The target is ribosomal RNA large subunit methyltransferase H (RlmH) from Thermoanaerobaculum, an enzyme that methylates a pseudouridine in the large ribosomal RNA. The binder is a 63-residue minibinder, and each variant below is built on the best design so far. Every structure and every verdict here is computed, not measured at the bench, so whether any of these designs really binds is unknown.

Target sequence: MRQVKLLYVGARPEAQWEALCQLYRERLQRFLHWQERRLPLAPGRKEDPKGALAREAKAILRELGERERVVALDERGTEWSTEELASFLHVHLPLGPLTFVIGSDLGLHPEVLERAQVRWSLTRLTLPHELARLLVMEQLYRALDLLAGGSYHRAKV

Starting binder: MKFTKKKNKKLARVLLSLDSEELENILDFLVNKPAKNKFSKKELREAFKKPIKDEEELAEIFS

The site is mostly greasy, with charge around it. On the target, helices supply Trp17, Ala19, Leu20, Leu23, Tyr24, Leu131, Leu134 and Leu135, and a loop adds Leu125, Leu127 and Pro128. Glu130, Glu138, Arg27 and Arg142 bring the charge. The starting binder covers this with two helices: Leu11, Ala12, Leu15 and Leu16 from the first, and Leu23, Leu27, Leu30 and Val31 from the second. Phe3 and Phe62 add contacts from elsewhere in the chain, and the binder's Asp28 forms a salt bridge with the target's Arg142.

### Asparagine 8 to phenylalanine, lysine 36 to leucine

In this variant, the bond with the target is predicted to be far weaker than in the starting design, which stays the best so far. Binder Asn8 sits on helix 1, against the target's Trp17 and hydrogen-bonded to its Glu130. Lys36, in a loop, only grazes the target's Leu125. The model can't place the new binder reliably, so there are no new contacts to read. Phenylalanine's bulk at position 8 may be part of the problem, but the two substitutions aren't separated.

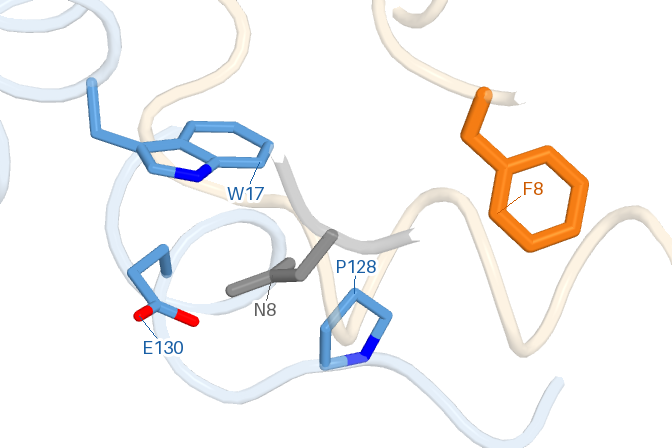
Asparagine 8 to phenylalanine, with the old side chain in gray, the new one in orange and the target's Trp17, Pro128 and Glu130 in blue; the variant is laid onto the earlier design's pose. Dashes in these pictures mark polar contacts in a single prediction; some don't hold up in repeat predictions, and the text doesn't count them.

### Asparagine 8 to histidine, leucine 15 to methionine, glutamate 21 to aspartate

For this binder, the trio is predicted to hinder binding, plainly though not drastically, and the best design so far is unchanged. His8 gives up the target's Trp17 and Glu130 and rests on Pro128 instead. Met15 keeps Leu15's contacts with Trp17 and Leu20. Asp21 gains a salt bridge to the target's Arg154, where Glu21 had no lasting contact. That new charge pair evidently doesn't make up the difference; the lost contacts at position 8 are a plausible reason.

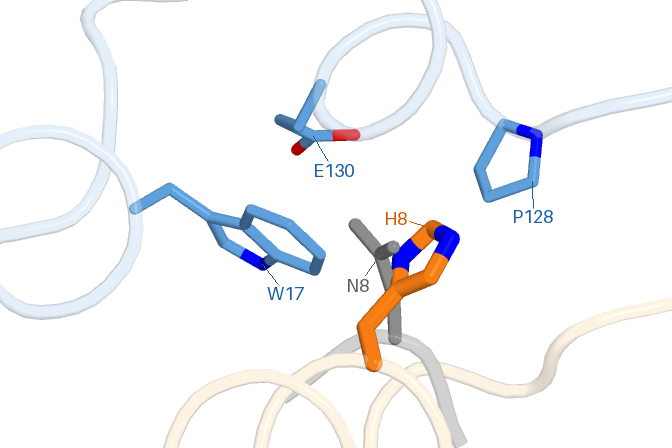
Asparagine 8 to histidine, shown with the target's Trp17, Pro128 and Glu130.

### Leucine 16 to arginine, leucine 27 to phenylalanine, leucine 30 to phenylalanine

This mutant should bind the target far less avidly than the best design so far, according to the model, and isn't kept. Leu16 lies against the target's Gln16, Ala19 and Leu20. Leu27 nestles among Tyr24, Leu134, Leu135 and Glu138, and Leu30 touches Leu125 and Leu131 while its backbone hydrogen-bonds to Thr123. No trustworthy new pose emerges. Arginine puts a charge where leucine met mostly nonpolar neighbors, which probably costs something, but the phenylalanines may share the blame.

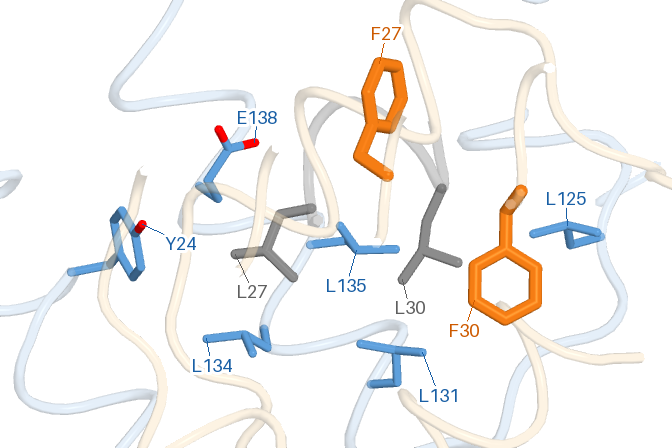
Leucine 27 and leucine 30 to phenylalanine, laid onto the earlier design's pose, with the target's Tyr24, Leu125, Leu131, Leu134, Leu135 and Glu138.

### Arginine 13 to glutamine, leucine 23 to proline

In this variant, the bond with the target is predicted to be far weaker than in the best design so far, which carries on unchanged. Arg13 merely brushes the target's Gln16, while the binder's Leu23, on helix 2, covers the target's Leu20. The new pose is too uncertain to interpret. Proline commonly disrupts helices, so it is the likelier culprit, though the pair was only tried together.

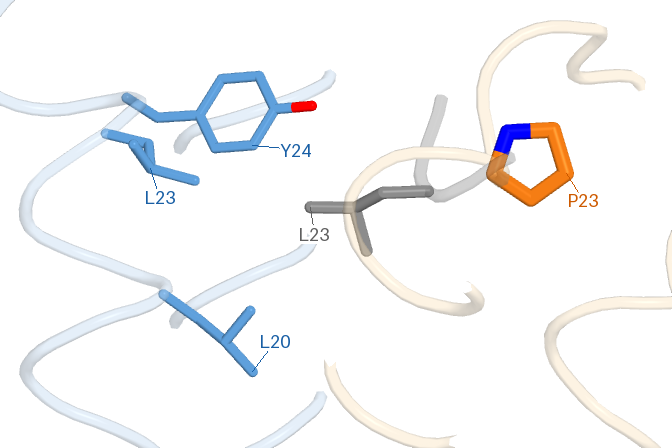
Leucine 23 to proline in the binder, near the target's Leu20, Leu23 and Tyr24.

### Alanine 12 to histidine, alanine 35 to tyrosine

For this binder, the pair is predicted to hinder binding badly, and it is dropped. Ala12 sits close against the target's Gln16 and Trp17; Ala35, in a loop, has only a glancing contact with Arg124. Again the model settles on no dependable pose. Both substitutions swap a tiny side chain for a much larger one, so crowding is a reasonable guess at either position.

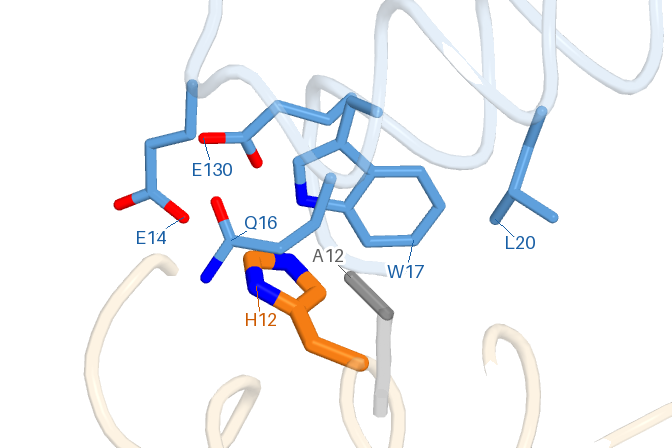
Alanine 12 to histidine, with the target's Glu14, Gln16, Trp17, Leu20 and Glu130.

### Glutamate 21 to serine, leucine 30 to lysine, valine 31 to alanine

This mutant should bind the target far less avidly than the best design so far, by prediction, so nothing changes. Glu21 makes no lasting contact. Leu30 covers the target's Leu125 and Leu131, and Val31 meets Leu135 and Gln139. The variant's own pose is unreliable. Lysine brings a positive charge to a greasy patch at position 30, which probably hurts, but this trial can't isolate it.

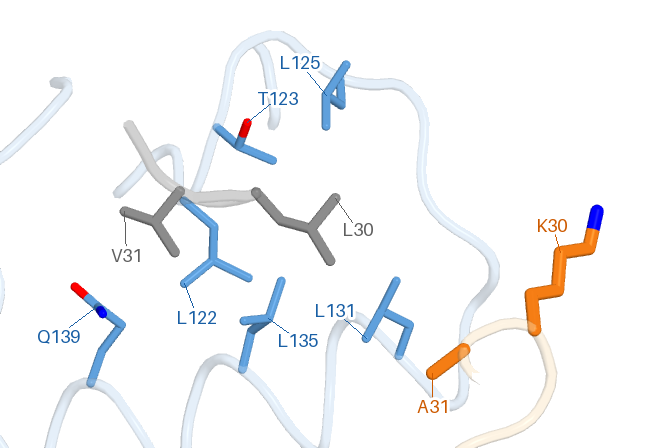
Leucine 30 to lysine and valine 31 to alanine, laid onto the earlier design's pose, with the target's Leu122, Thr123, Leu125, Leu131, Leu135 and Gln139.

### Alanine 12 to arginine, glutamate 24 to valine

In this variant, the bond with the target is predicted to be far weaker than in the best design so far, which remains in place. Ala12 fits against the target's Gln16 and Trp17, and Glu24, on helix 2, lies on Tyr152. With no credible pose for the variant, the contacts can't settle the cause. Arginine is long and charged where alanine was small, so it may be what the site rejects.

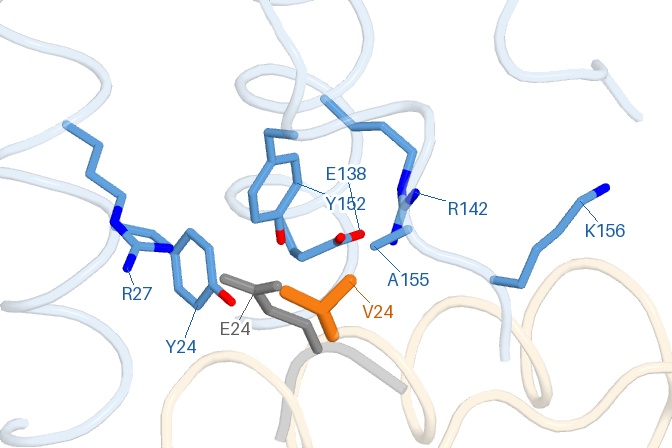
Glutamate 24 to valine, with the target's Tyr24, Arg27, Glu138, Arg142, Tyr152, Ala155 and Lys156.

### Glutamate 24 to glycine, leucine 30 to isoleucine, alanine 35 to serine

For this binder, the trio is predicted to help binding, and it becomes the best design so far. Gly24 loses the contact with the target's Tyr152, but its backbone now hydrogen-bonds to Arg142. Ile30 stays on Leu131 while giving up Leu125 and the backbone bond to Thr123. Ser35 has no lasting contact, and the binder's Ser20 picks up a hydrogen bond to the target's Arg27. The new hydrogen bonds may outweigh the losses; which substitution matters most is unresolved.

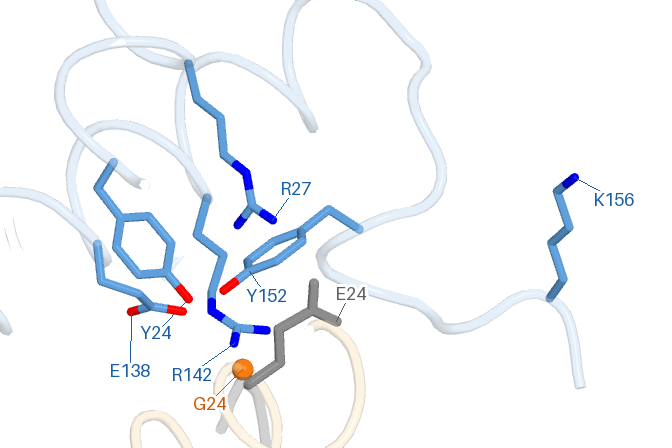
Glutamate 24 to glycine, with the target's Tyr24, Arg27, Glu138, Arg142, Tyr152 and Lys156.

### Asparagine 8 to valine, glutamate 22 to aspartate

This mutant should bind the target more avidly than the best design so far, the model says, and it takes over that role. Val8 touches the target's Trp17, Pro128 and Glu130, trading asparagine's hydrogen bond for broader packing. Position 22 has no lasting contact before or after. A compact nonpolar side chain probably suits Trp17 and Pro128, although aspartate 22 came along too.

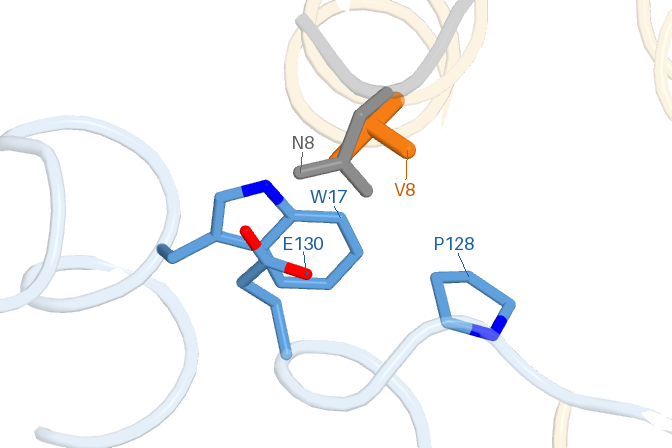
Asparagine 8 to valine, with the target's Trp17, Pro128 and Glu130.

### Valine 31 to alanine, lysine 33 to tyrosine, lysine 36 to proline

In this variant, the bond with the target is predicted to be about as strong as in the best design so far, so the substitutions aren't carried forward. Ala31 still meets the target's Leu135 and Gln139, Tyr33 still covers Leu125, and Pro36 only skims Arg124 and Leu125. Binder Phe3 adds Thr126 and Leu127, and Leu11 adds Leu131, while Leu16 loses Ala19. Those shifts seem to roughly cancel.

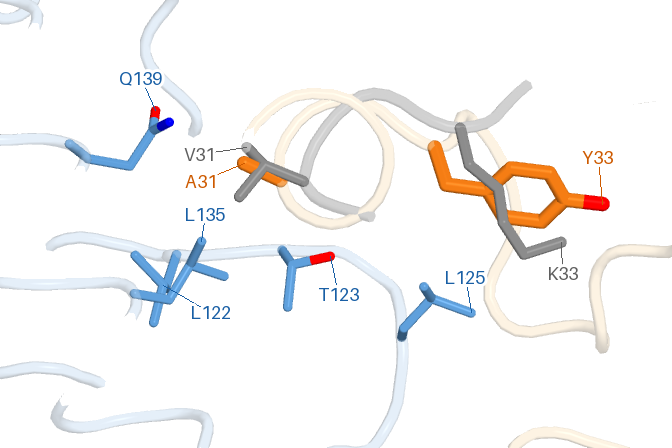
Valine 31 to alanine and lysine 33 to tyrosine, with the target's Leu122, Thr123, Leu125, Leu135 and Gln139.

### Valine 8 to isoleucine, leucine 16 to phenylalanine, phenylalanine 62 to methionine

For this binder, the trio is predicted to hinder binding severely, and the best design so far stands. The whole pose moves. Val8 had Trp17, Pro128 and Glu130, Leu16 had Gln16, Ala19 and Leu20, and Phe62 had Leu131, all on the target; none of the replacements holds a lasting contact. Because everything shifts together, the contacts don't say which substitution is responsible.

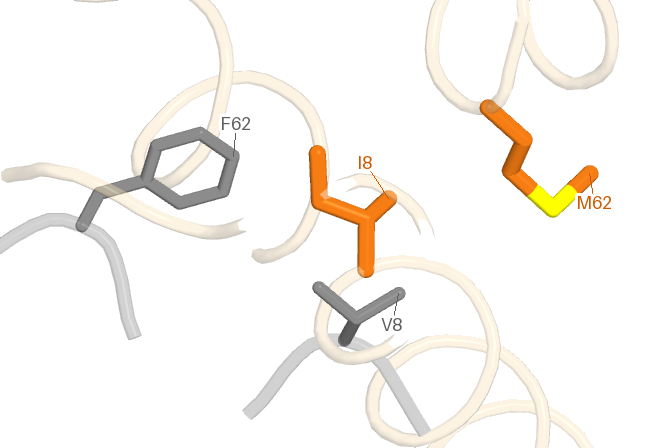
Valine 8 to isoleucine and phenylalanine 62 to methionine, with the old binder laid onto the new pose and no target residue close enough to be drawn.

### Lysine 33 to tyrosine, lysine 36 to proline

This mutant should bind the target just about as the best design so far does, by prediction, and isn't carried forward. Tyr33 keeps lysine's contact with the target's Leu125, and Pro36 makes only light contact with Arg124 and Leu125. Phe3 gains Thr126 and Leu127, and Val8's backbone gains a hydrogen bond to Trp17. Why those extras bring no predicted gain isn't clear from the contacts.

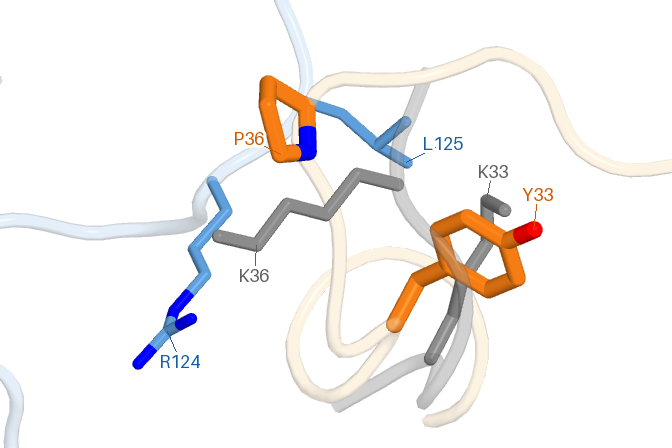
Lysine 33 to tyrosine and lysine 36 to proline, with the target's Arg124 and Leu125.

### Valine 8 to tyrosine, leucine 15 to isoleucine, lysine 33 to proline

In this variant, the bond with the target is predicted to be far weaker than in the best design so far, which is retained. Tyr8 keeps the target's Trp17 and Pro128 but loses Glu130, and Ile15 keeps Leu20 but loses Trp17. Pro33 holds Leu125 and adds a backbone hydrogen bond to Arg124; Ile30 and Val31 gain backbone bonds to Thr123. Meanwhile Leu16 loses Ala19, Leu23 loses Leu20 and Phe62 loses Leu131. Weaker nonpolar packing is the likely cost, whichever substitution starts it.

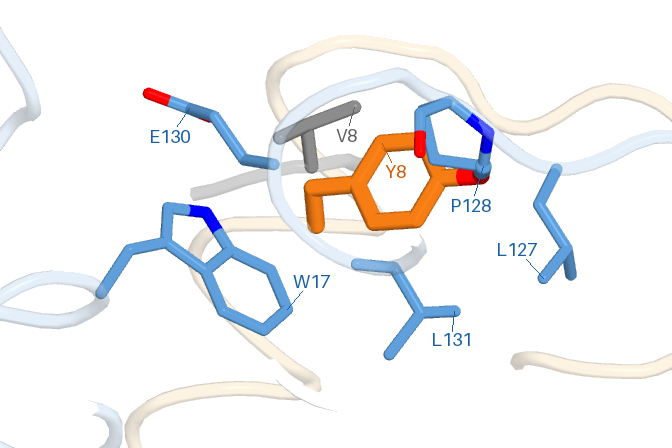
Valine 8 to tyrosine, with the target's Trp17, Leu127, Pro128, Glu130 and Leu131.

### Valine 31 to alanine, lysine 33 to tyrosine, lysine 38 to proline

For this binder, the trio is predicted to help binding, and it becomes the best design so far. Ala31 keeps the target's Gln139 but lets go of Leu135, Tyr33 stays on Leu125, and position 38 has no lasting contact either way. Ile30 regains a backbone hydrogen bond to Thr123 and reaches Leu127, while Met1 reaches Leu125. The first two substitutions looked neutral alongside proline 36, so the difference lies in having proline at 38 rather than 36, but the contacts don't show why.

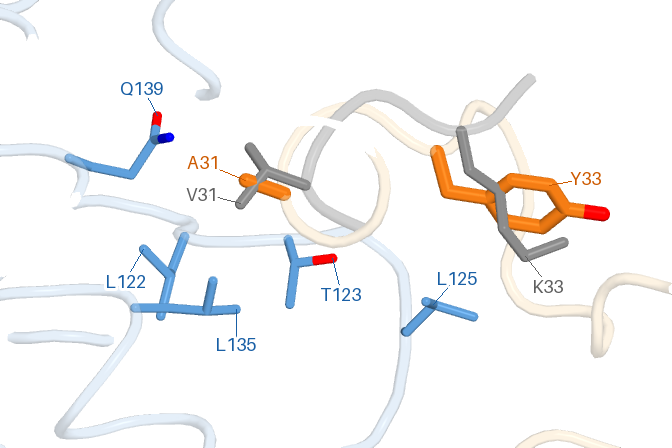
Valine 31 to alanine and lysine 33 to tyrosine, with the target's Leu122, Thr123, Leu125, Leu135 and Gln139.

### Tyrosine 33 to leucine, serine 35 to isoleucine

This mutant should bind the target far less avidly than the best design so far, in the model's view, and is set aside. Tyr33 covers the target's Leu125, and Ser35 lightly touches Arg124 and Leu125. No reliable pose replaces that arrangement. Leucine is nonpolar too, so greasiness alone doesn't seem to be enough here; isoleucine's extra bulk at 35 may also contribute.

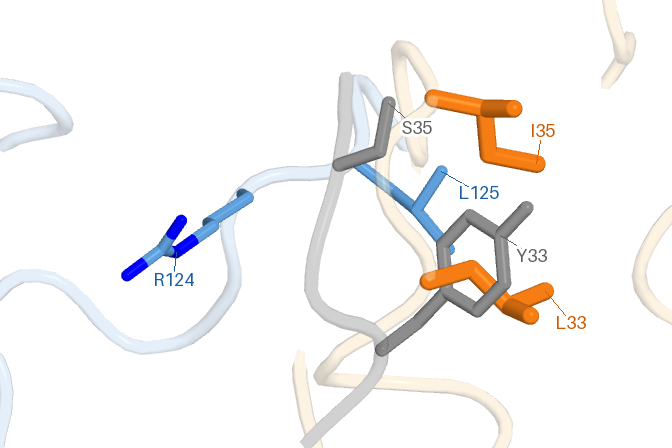
Tyrosine 33 to leucine and serine 35 to isoleucine, laid onto the earlier design's pose, with the target's Arg124 and Leu125.

### Valine 8 to threonine, leucine 23 to tyrosine, phenylalanine 62 to leucine

In this variant, the bond with the target is predicted to be far weaker than in the best design so far, which keeps its place. Val8 rests on the target's Trp17 and Pro128, the binder's Leu23 on Leu20 and Tyr24, and Phe62 on Leu131. The model finds no dependable pose for the replacements. Threonine is more polar than valine, a possible handicap against Trp17 and Pro128, but all three positions changed at once.

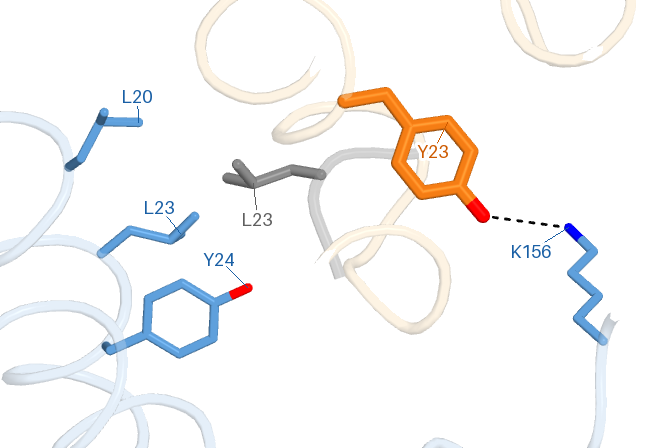
Leucine 23 to tyrosine in the binder, with the target's Leu20, Leu23, Tyr24 and Lys156.

### Where the design ends up

The best design overall is the one carrying alanine 31, tyrosine 33 and proline 38 on top of the earlier gains: valine 8, aspartate 22, glycine 24, isoleucine 30 and serine 35. It is predicted to bind far better than the starting design.

Final binder: MKFTKKKVKKLARVLLSLDSEDLGNILDFIANYPSKNPFSKKELREAFKKPIKDEEELAEIFS

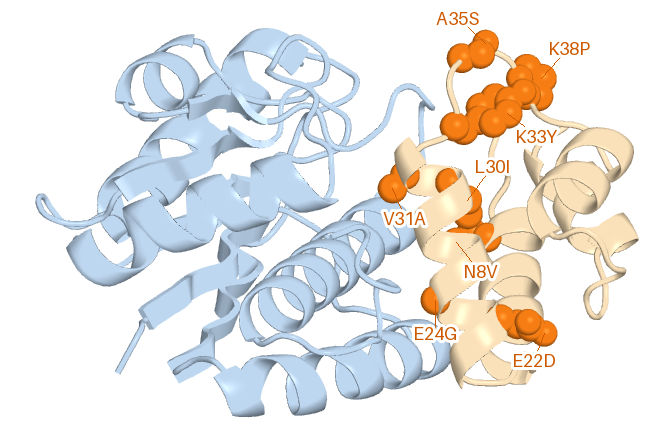
The whole final complex, with the target in pale blue, the binder in pale orange and the side chains that differ from the start as orange spheres.

### What this target wants from a binder

The predictions favor a nonpolar core on two helices. Leu11, Leu15, Leu16, Leu23 and Leu27 cover the target's Trp17, Leu20, Tyr24, Leu131, Leu134 and Leu135, and Phe62 adds to Leu131. Every substitution tried at 15, 16, 23, 27 or 62 came in a losing variant, always with company, so leaving them alone is the cautious choice.

Position 8 favors compact, nonpolar valine against Trp17 and Pro128; phenylalanine, histidine, tyrosine, threonine and even isoleucine all appear in losing combinations. Position 12 seems to need something small, since histidine and arginine both come with large predicted losses. Position 30 favors isoleucine, while phenylalanine and lysine fare badly in company. Alanine is tolerated at 31.

At the edge, glycine 24 and Asp28 both engage Arg142, the first through its backbone and the second through a salt bridge. Tyrosine suits 33, over Leu125, and position 35 seems to favor a small residue such as serine. What to avoid, then, is bulk at 12 and 35, charge at 16 and 30, and proline within helix 2, all with the caveat that none of these was tested alone.